# Nanobody mutants against UPF0102 protein E6K49_11195

The target is UPF0102 protein E6K49_11195 from a Gammaproteobacteria bacterium.

Target sequence: MLTARQRIGRRAEDIAAEFLHAKGLAVLERNYRRRLGELDVIARQGDVLVIAEVRTRASDAYGGAAASVNARKQRRLIRAAAQLIQQRKNLARLRVRFDVIVVSEPDAEKPRVEWIQHAFQA

Starting nanobody (VHH), numbered sequentially along the chain: EVQLVESGGGLVQPGRSLTLSCAASGFTVSGYYVGWYRQAPGKQRELVAAIFYRFIVYADSVKGRFTISRDNAKNSIYLQMNSLRPEDTALYYCAADDMLTDDEYWGQGTQVTVSS

Modelled complex:
């Protein structure tokens, strides 16, 4: 049985995946978890492998802190992405882009989604 | 034994350049998340630049001015620091993360001082 926080997080990930699909991306996997780290949503946009971190916000306000990826998180994302590529050689030729998707009020009737492409350059 | 030895620090005027070098022994840099960190007086240590596999990251404050590189034949990493500013003054460390054990290895540091 999911807690309220877990349900909100899963709801936000569902919204993010549907958003990316509506934008024409192929969602390849969600919740990739390995020893080196985890990736929320893995998608493909043409020749780009998109690794999207999903974040939630209680209000519709956008801000820098919600969109930024600190150095420790960047390291963990990079390590997990490298492991993914080594395990799935067919993805190794794609360019990799790290995005953030901020879902505001995920339990609302019309949640707001902000898609920050290239949240950091790697 | 894992060792990281930094060199290339010094006193330079604003606007000038320096190249830092880090010679690694006891492991192969190409298999590690390796990078440069710095610590200014009274501040916490911060990432400057890192390289792992084909991925390179920079701190926002140095992007466009600093370039990290890796020479696998010399088992070394470098930091080219251009357009140096007084706020770049810090003790610069080379560091490596062992991807298998999650152990961190640190050099002793090399001082960079940017002053008129």
């Amino acid at each position: 049985m999911l807690t309220a926080r877990q349900r909100i997080g899963r709801r936000a990930e569902d919204i993010a995946a549907e958003f990316l699909h509506a934008k024409g991306l192929a969602v390849l996997e969600r919740n990739y978890r390995r020893r080196l780290g985890e990736l929320d949503v893995i998608a493909r946009q043409g020749d780009v492998l998109v690794i999207a971190e999903v974040r939630t916000r209680a209000s519709d306000a956008y801000g820098g802190a919600a969109a930024s990826v600190n150095a420790r998180k960047q390291r963990r994302l990079i390590r997990a992405a490298a492991q993914l590529i080594q395990q799935r050689k067919n993805l190794a030729r794609l360019r990799v882009r790290f995005d953030v998707i901020v879902v505001s009020e995920p339990d609302a009737e019309k949640p707001r989604v902000e898609w920050i492409q290239h949240a950091f350059q790697a | 034994e894992v060792q990281l030895v930094e060199s290339g620090g010094g006193l330079v005027q604003p606007g000038r350049s320096l190249t830092l070098s880090c010679a690694a022994s006891g492991f192969t840099v190409s298999g590690y998340y390796v990078g440069w960190y710095r610590q200014a007086p009274g501040k916490q240590r911060e990432l400057v630049a890192a390289i792992f596999y084909r991925f390179i990251v920079y701190a926002d404050s140095v992007k466009g001015r600093f370039t990290i590189s890796r020479d696998n034949a010399k088992n070394s990493i470098y930091l080219q620091m251009n357009s140096l500013r007084p706020e770049d003054t810090a003790l610069y460390y080379c560091a490596a993360d062992d991807m298998l054990t999650d152990d961190e290895y640190w050099g002793q540091g090399t001082q960079v001082t940017v002053s008129s």

Every structure and binding outcome here is a prediction, with no laboratory measurement behind it.

## 1. Tyr33Ile

Tyr33Ile, in the nanobody's CDR1, sharply decreases predicted affinity relative to the starting design. Tyr33 rests against Arg75 and Ile78 on a target helix, whereas the mutant cannot be placed on the target with confidence. Isoleucine is hydrophobic but short and branched, so it probably cannot cover the surface that the flat ring reaches.

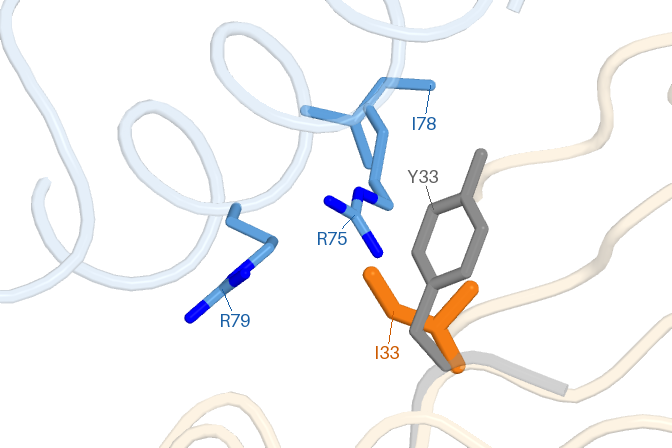
Tyr33Ile is overlaid on the earlier design's pose, with the old side chain in gray, the new one in orange and target Arg75, Ile78 and Arg79 in blue. In every panel, a dashed line is a polar contact in that particular model; the text counts only contacts that most of the models share.

## 2. Phe52Arg

With Phe52Arg in CDR2, the nanobody ranks far worse than the starting design. The phenyl ring lies across target Ile78, Arg79 and Ala82, and no reliable binding pose emerges once it is replaced. A likely reason is that arginine gives up an aromatic face while bringing a positive charge close to that of Arg79.

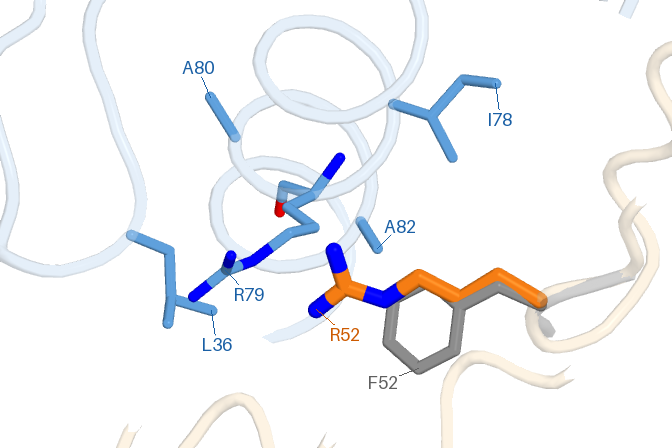
Phe52Arg is superimposed on the earlier pose beside target Leu36, Ile78, Arg79 and Ala82.

## 3. Phe55Ile

Phe55Ile, also in CDR2, is expected to reduce affinity greatly. Phe55 occupies a hydrophobic patch where the target's helical Ile78 and Ala82 meet strand residues Val96 and Phe98 and loop residue Ala122. The mutant's placement is uncertain. Isoleucine presumably lacks the breadth to span this patch, even though it keeps the position nonpolar.

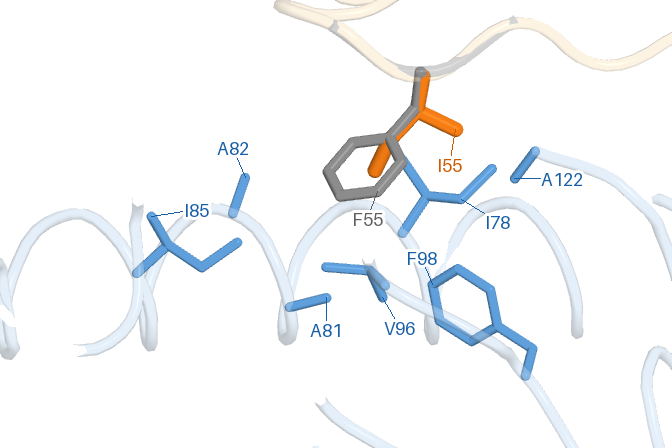
Phe55Ile is laid onto the earlier pose among target residues including Ile78, Ala82, Val96, Phe98 and Ala122.

## 4. Arg54Trp

For the CDR2 mutation Arg54Trp, predicted affinity is much lower. Arg54 hydrogen-bonds to the backbone of target Ala92 and Leu94, where a helix gives way to a loop, while the tryptophan mutant has no dependable pose. Backbone carbonyls are good partners for a flexible, positively charged donor, a role that a rigid, neutral indole probably fills poorly.

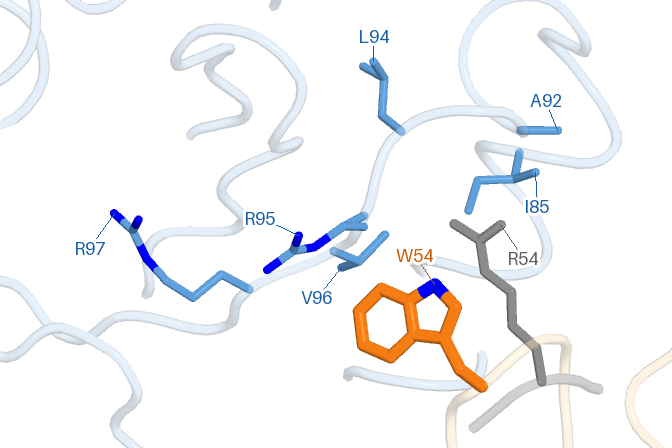
Arg54Trp is shown with target Ile85, Ala92, Leu94, Arg95, Val96 and Arg97.

## 5. Tyr33Met and Asp97Asn

Combining Tyr33Met in CDR1 with Asp97Asn in CDR3 makes the modelled interface deteriorate severely. Both original residues touch target Arg75: Tyr33 also reaches Ile78, and Asp97 forms a salt bridge with the arginine. The double mutant yields no trustworthy complex. It removes both a ring and a negative charge from around Arg75, and the cost of each cannot be separated.

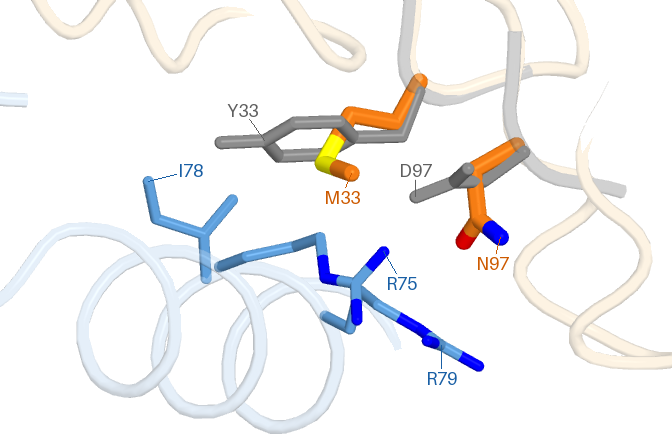
Tyr33Met and Asp97Asn are overlaid on the earlier pose near target Arg75, Ile78 and Arg79.

## 6. Phe55Met

The Phe55Met mutant ranks far below the starting design. Its pose is too uncertain to show whether methionine retains any of the ring's contacts with target Ile78, Ala82, Val96, Phe98 and Ala122. Since both a branched and a flexible hydrophobic side chain fall short, the patch seems to favor the size and flat shape of phenylalanine.

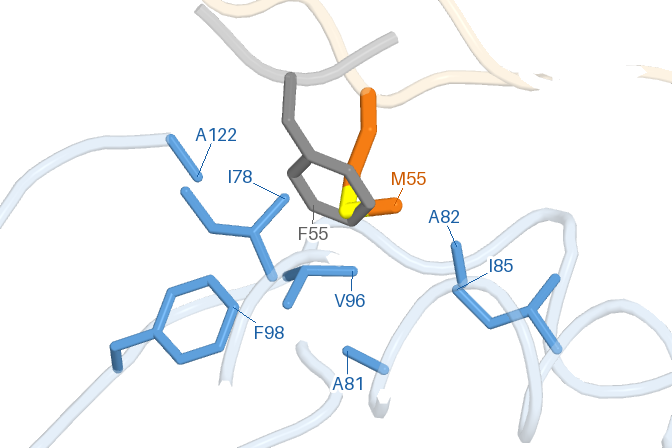
Phe55Met appears with target Ile78, Ala81, Ala82, Ile85, Val96, Phe98 and Ala122.

## 7. Arg54Gly

With Arg54Gly, predicted affinity decreases steeply. Glycine has no side chain to reach the backbone of target Ala92 and Leu94, and no convincing bound arrangement is found. It may also loosen CDR2. The smallest residue fares poorly just as tryptophan does, which points to the loss of arginine's hydrogen bonding as a shared cause.

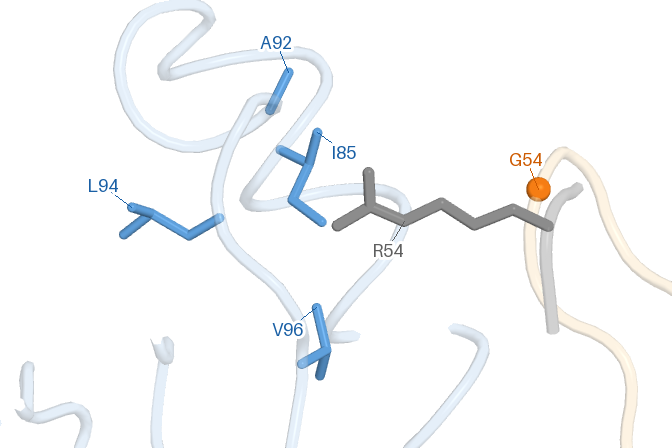
Arg54Gly is shown beside target Ile85, Ala92, Leu94 and Val96.

## 8. Val57Asn

Val57Asn, in CDR2, gives a much lower predicted affinity. Valine nestles against Phe120 and Ala122 in the target's C-terminal loop; with asparagine, the nanobody's position is unresolved. An amide is costly to strip of water unless it finds hydrogen-bond partners, and these nonpolar side chains offer none, which may explain the result.

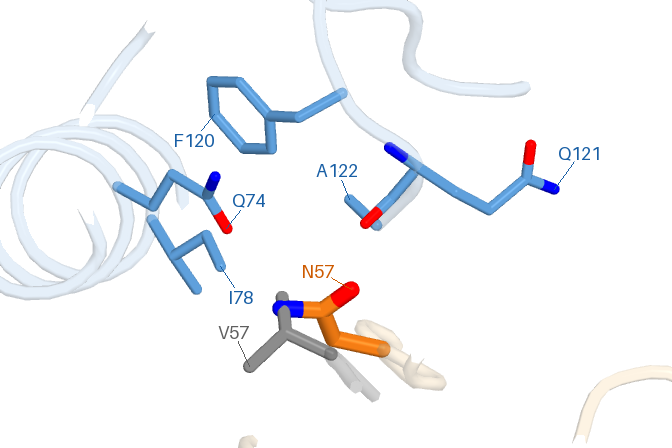
Val57Asn is drawn with target Gln74, Ile78, Phe120, Gln121 and Ala122.

## 9. Tyr33Met and Val57Tyr

Tyr33Met together with Val57Tyr ranks far worse, leaving the starting sequence as the best design so far. The pair removes the ring beside target Arg75 and Ile78 and enlarges the residue facing Phe120 and Ala122. No reliable pose results. Lost packing at binder position 33 or crowding at 57 could be responsible, but this mutant cannot distinguish them.

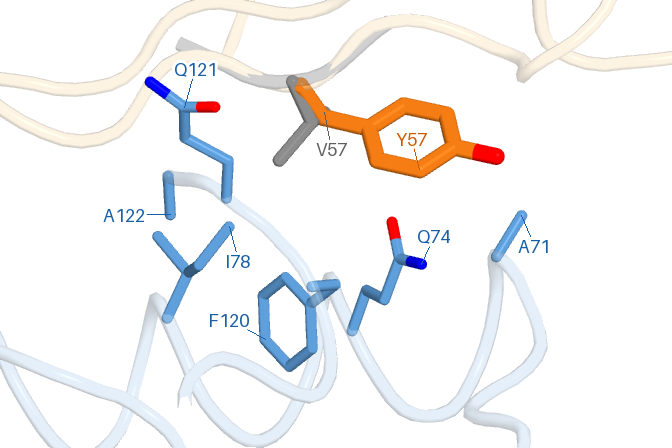
Val57Tyr is superimposed on the earlier pose near target residues including Gln74, Ile78, Phe120 and Ala122.

## 10. Leu100Glu

Leu100Glu, in CDR3, increases predicted affinity by a large margin. Leucine and glutamate both make a backbone hydrogen bond to Arg35 in a target loop, so the contacts alone do not explain the gain. Plausibly, a negative charge suits the surroundings of this arginine better than a hydrocarbon does. The mutant becomes the best design so far, and Glu100 is carried forward.

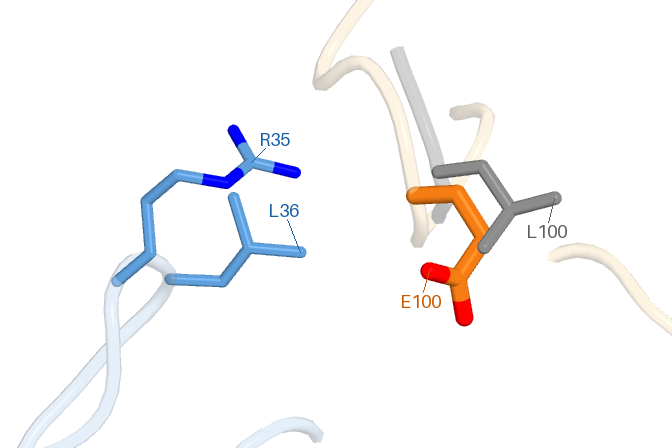
Leu100Glu is shown next to target Arg35 and Leu36.

## 11. Phe52Leu and Arg54Tyr

Adding Phe52Leu and Arg54Tyr to the Glu100 design is expected to reduce affinity heavily. In that design, Phe52 sits against target Ile78 and Ala82, and Arg54 bonds to the backbone of Ala92 and Leu94. The double mutant cannot be positioned with confidence. The other replacements of Arg54 suggest that losing it could be enough, so the effect of leucine remains unknown.

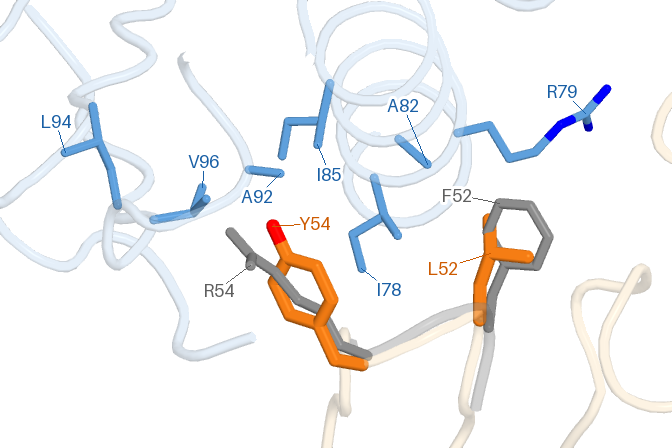
Phe52Leu and Arg54Tyr appear with target residues including Ile78, Arg79, Ala82, Ala92 and Leu94.

## 12. Phe52Glu

With Phe52Glu, the modelled interface deteriorates greatly compared with the best design so far. Glutamate leans on target Arg79 and gives up the ring's contacts with Ile78 and Ala82. Its CDR2 neighbors adjust: Tyr53 now touches target Gln86, Phe55 reaches Ile85, and Val57 trades Phe120 for Ile78. An acid near Arg79 apparently cannot make up for the lost nonpolar packing on the helix.

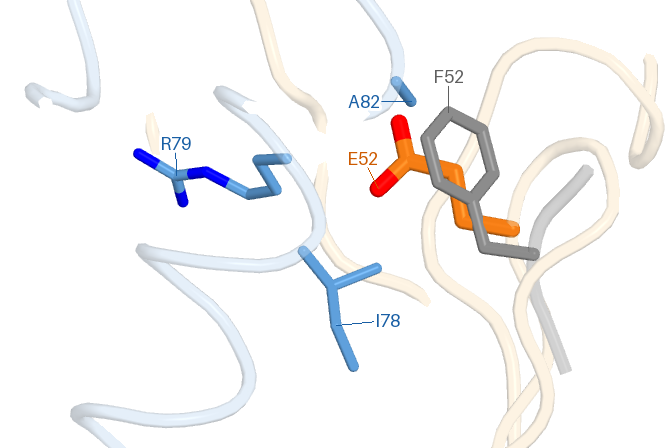
Phe52Glu is drawn with target Ile78, Arg79 and Ala82.

## 13. Phe52Tyr and Asp97Ile

The mutant carrying Phe52Tyr and Asp97Ile ranks better than the Glu100 design. Tyr52 keeps the ring contacts with target Ile78 and Ala82 and adds Arg79. Ile97 still lies against target Arg75, although it cannot form aspartate's salt bridge. Elsewhere in the binder, Met99 gains contact with Arg75 and Glu100 with Leu36, while Tyr33 leaves Ile78 and Glu100 loses its backbone hydrogen bond to Arg35.

Better packing along the arginine side chains may outweigh the lost polar bonds, but neither mutation can be credited alone. Both join Glu100 in the best design so far.

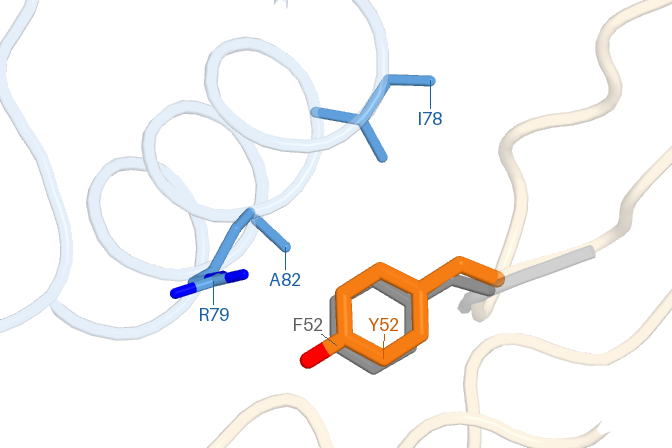
Phe52Tyr is shown against target Ile78, Arg79 and Ala82.

## 14. Arg54Lys

Arg54Lys leaves predicted affinity about the same. Like arginine, lysine hydrogen-bonds to the backbone of target Ala92 and Leu94. This suggests that the site needs a long, positively charged donor and does not depend on the guanidinium group itself. With no clear gain, the design keeps Arg54.

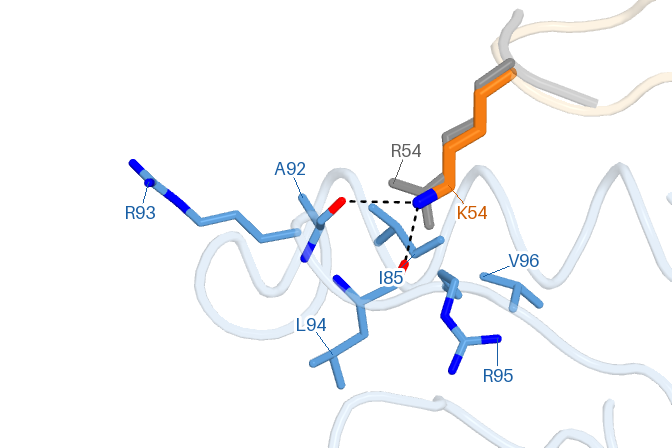
Arg54Lys appears beside target Ile85 and the stretch from Ala92 to Val96.

## 15. Ile56Tyr

Ile56Tyr, in CDR2, ranks roughly level with the best design so far. Either side chain only grazes target Gln121 and Ala122, which probably explains why a larger ring is tolerated. Binder Leu47 loses contact with target Ala71, and binder Val57 with Ala122, at no evident net cost. Ile56 is retained.

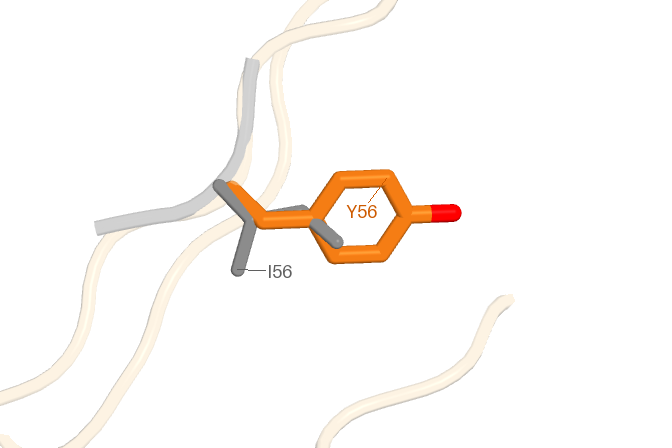
Ile56Tyr is shown with no target residue near enough to be drawn.

## 16. Tyr33Ile

When Tyr33Ile is made in the design carrying Tyr52, Ile97 and Glu100, predicted affinity is far lower. Here Tyr33 rests only on target Arg75, yet replacing it again leaves no credible pose. The same result in two backgrounds suggests that the ring's contact with Arg75 matters, perhaps through the attraction between an aromatic face and a cation. Tyr33 stays.

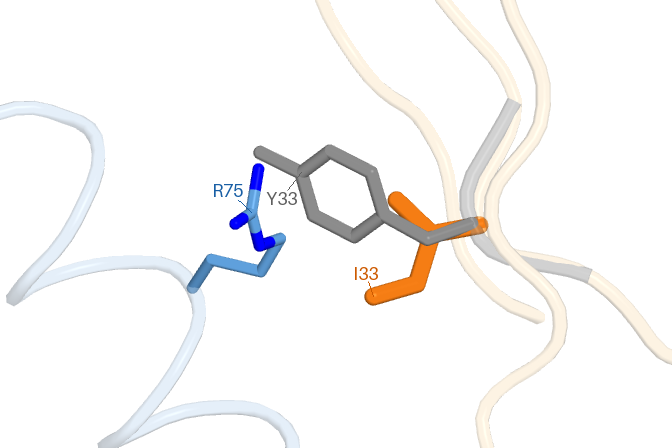
Tyr33Ile is laid onto the earlier design's pose beside target Arg75.

## 17. Tyr53Leu

Tyr53Leu, in CDR2, is expected to enhance affinity. Tyrosine presses against target Ala82, whereas leucine only brushes it. Binder Tyr52 also loses its contact with Ala82, and Glu100 its contact with target Leu36. These losses do not account for the improvement, though a smaller side chain might let the loop settle more comfortably. Leu53 is carried into the best design so far.

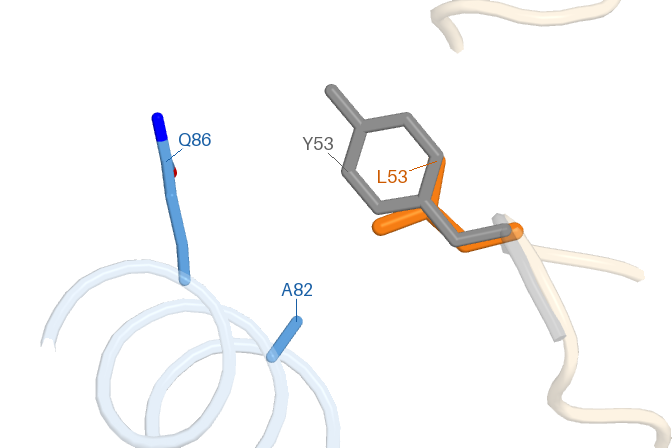
Tyr53Leu is drawn with target Ala82 and Gln86.

## 18. Ile56Asn

Introducing Ile56Asn into the Leu53 design decreases predicted affinity. Asparagine, like isoleucine, makes only glancing contact with target Gln121 and Ala122, but the binder's neighboring Val57 comes away from target Phe120. Given that tyrosine is tolerated here, a bulky, largely nonpolar residue may help to hold this part of CDR2 in shape. The mutation is not kept.

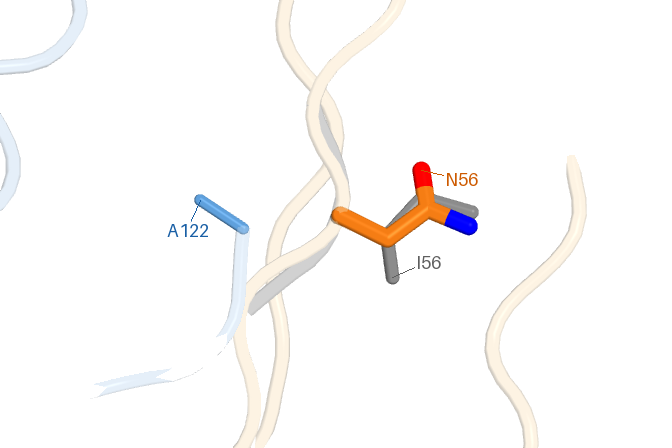
Ile56Asn is shown near target Ala122.

## 19. Arg54Met

With Arg54Met, the modelled interface deteriorates sharply. The hydrogen bonds to the backbone of target Ala92 and Leu94 disappear, and methionine finds no lasting contact in their place. It resembles lysine in length and flexibility but has neither a charge nor a donor group, so reach alone appears insufficient. Arg54 is retained.

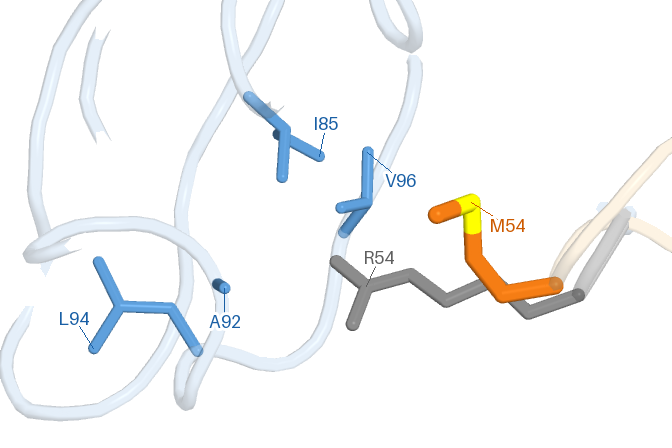
Arg54Met appears with target Ile85, Ala92, Leu94 and Val96.

## The final design and what the target wants

The best design overall is mutant 17, which carries Phe52Tyr, Tyr53Leu, Asp97Ile and Leu100Glu. It ranks far better than the starting design, and its interface is predicted with confidence.

Final sequence: EVQLVESGGGLVQPGRSLTLSCAASGFTVSGYYVGWYRQAPGKQRELVAAIYLRFIVYADSVKGRFTISRDNAKNSIYLQMNSLRPEDTALYYCAAIDMETDDEYWGQGTQVTVSS

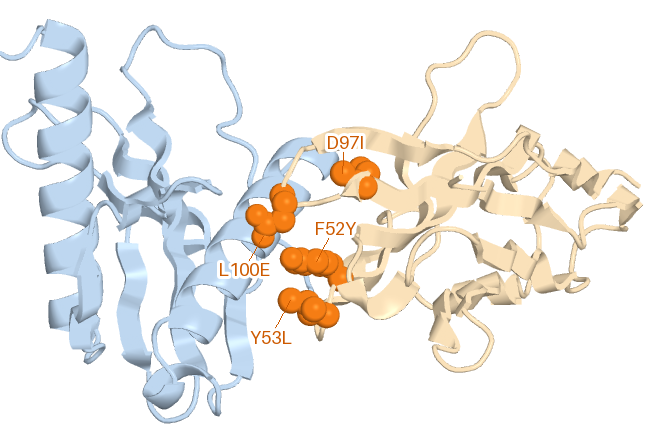
The whole final complex is shown with the target in pale blue, the binder in pale orange and the side chains that differ from the start as orange spheres.

The predictions favor a CDR2 that combines close nonpolar packing with a charged anchor. Binder Phe55 fills the patch formed by target Ile78, Ala82, Val96, Phe98 and Ala122. An aromatic ring at position 52 covers target Ile78, and a small hydrophobic residue, Val57, meets Phe120 and Ala122. Position 54 calls for arginine or lysine to bond with the target backbone at Ala92 and Leu94. At the margins, leucine is preferred to tyrosine at 53, and either isoleucine or tyrosine serves at 56.

Around the target's arginines, the predictions favor a mix of packing and complementary charge. Binder Tyr33, Ile97 and Met99 lie against Arg75, and Met99 also meets Arg79 through packing and a backbone hydrogen bond. In the final model, binder Glu100 and Asp102 form salt bridges with Arg35 and Arg79 respectively, and framework Leu47 touches target Ala71. The acid at 100 brings a large predicted gain by itself, whereas the acid at 97 can be given up, at least alongside Tyr52. The roles of Leu47, Met99 and Asp102 rest on modelled contacts alone.

The predictions argue against replacing the rings at binder positions 33 and 55 with aliphatic chains, placing either charge at 52, removing the cationic donor at 54, or putting asparagine at 56 or 57.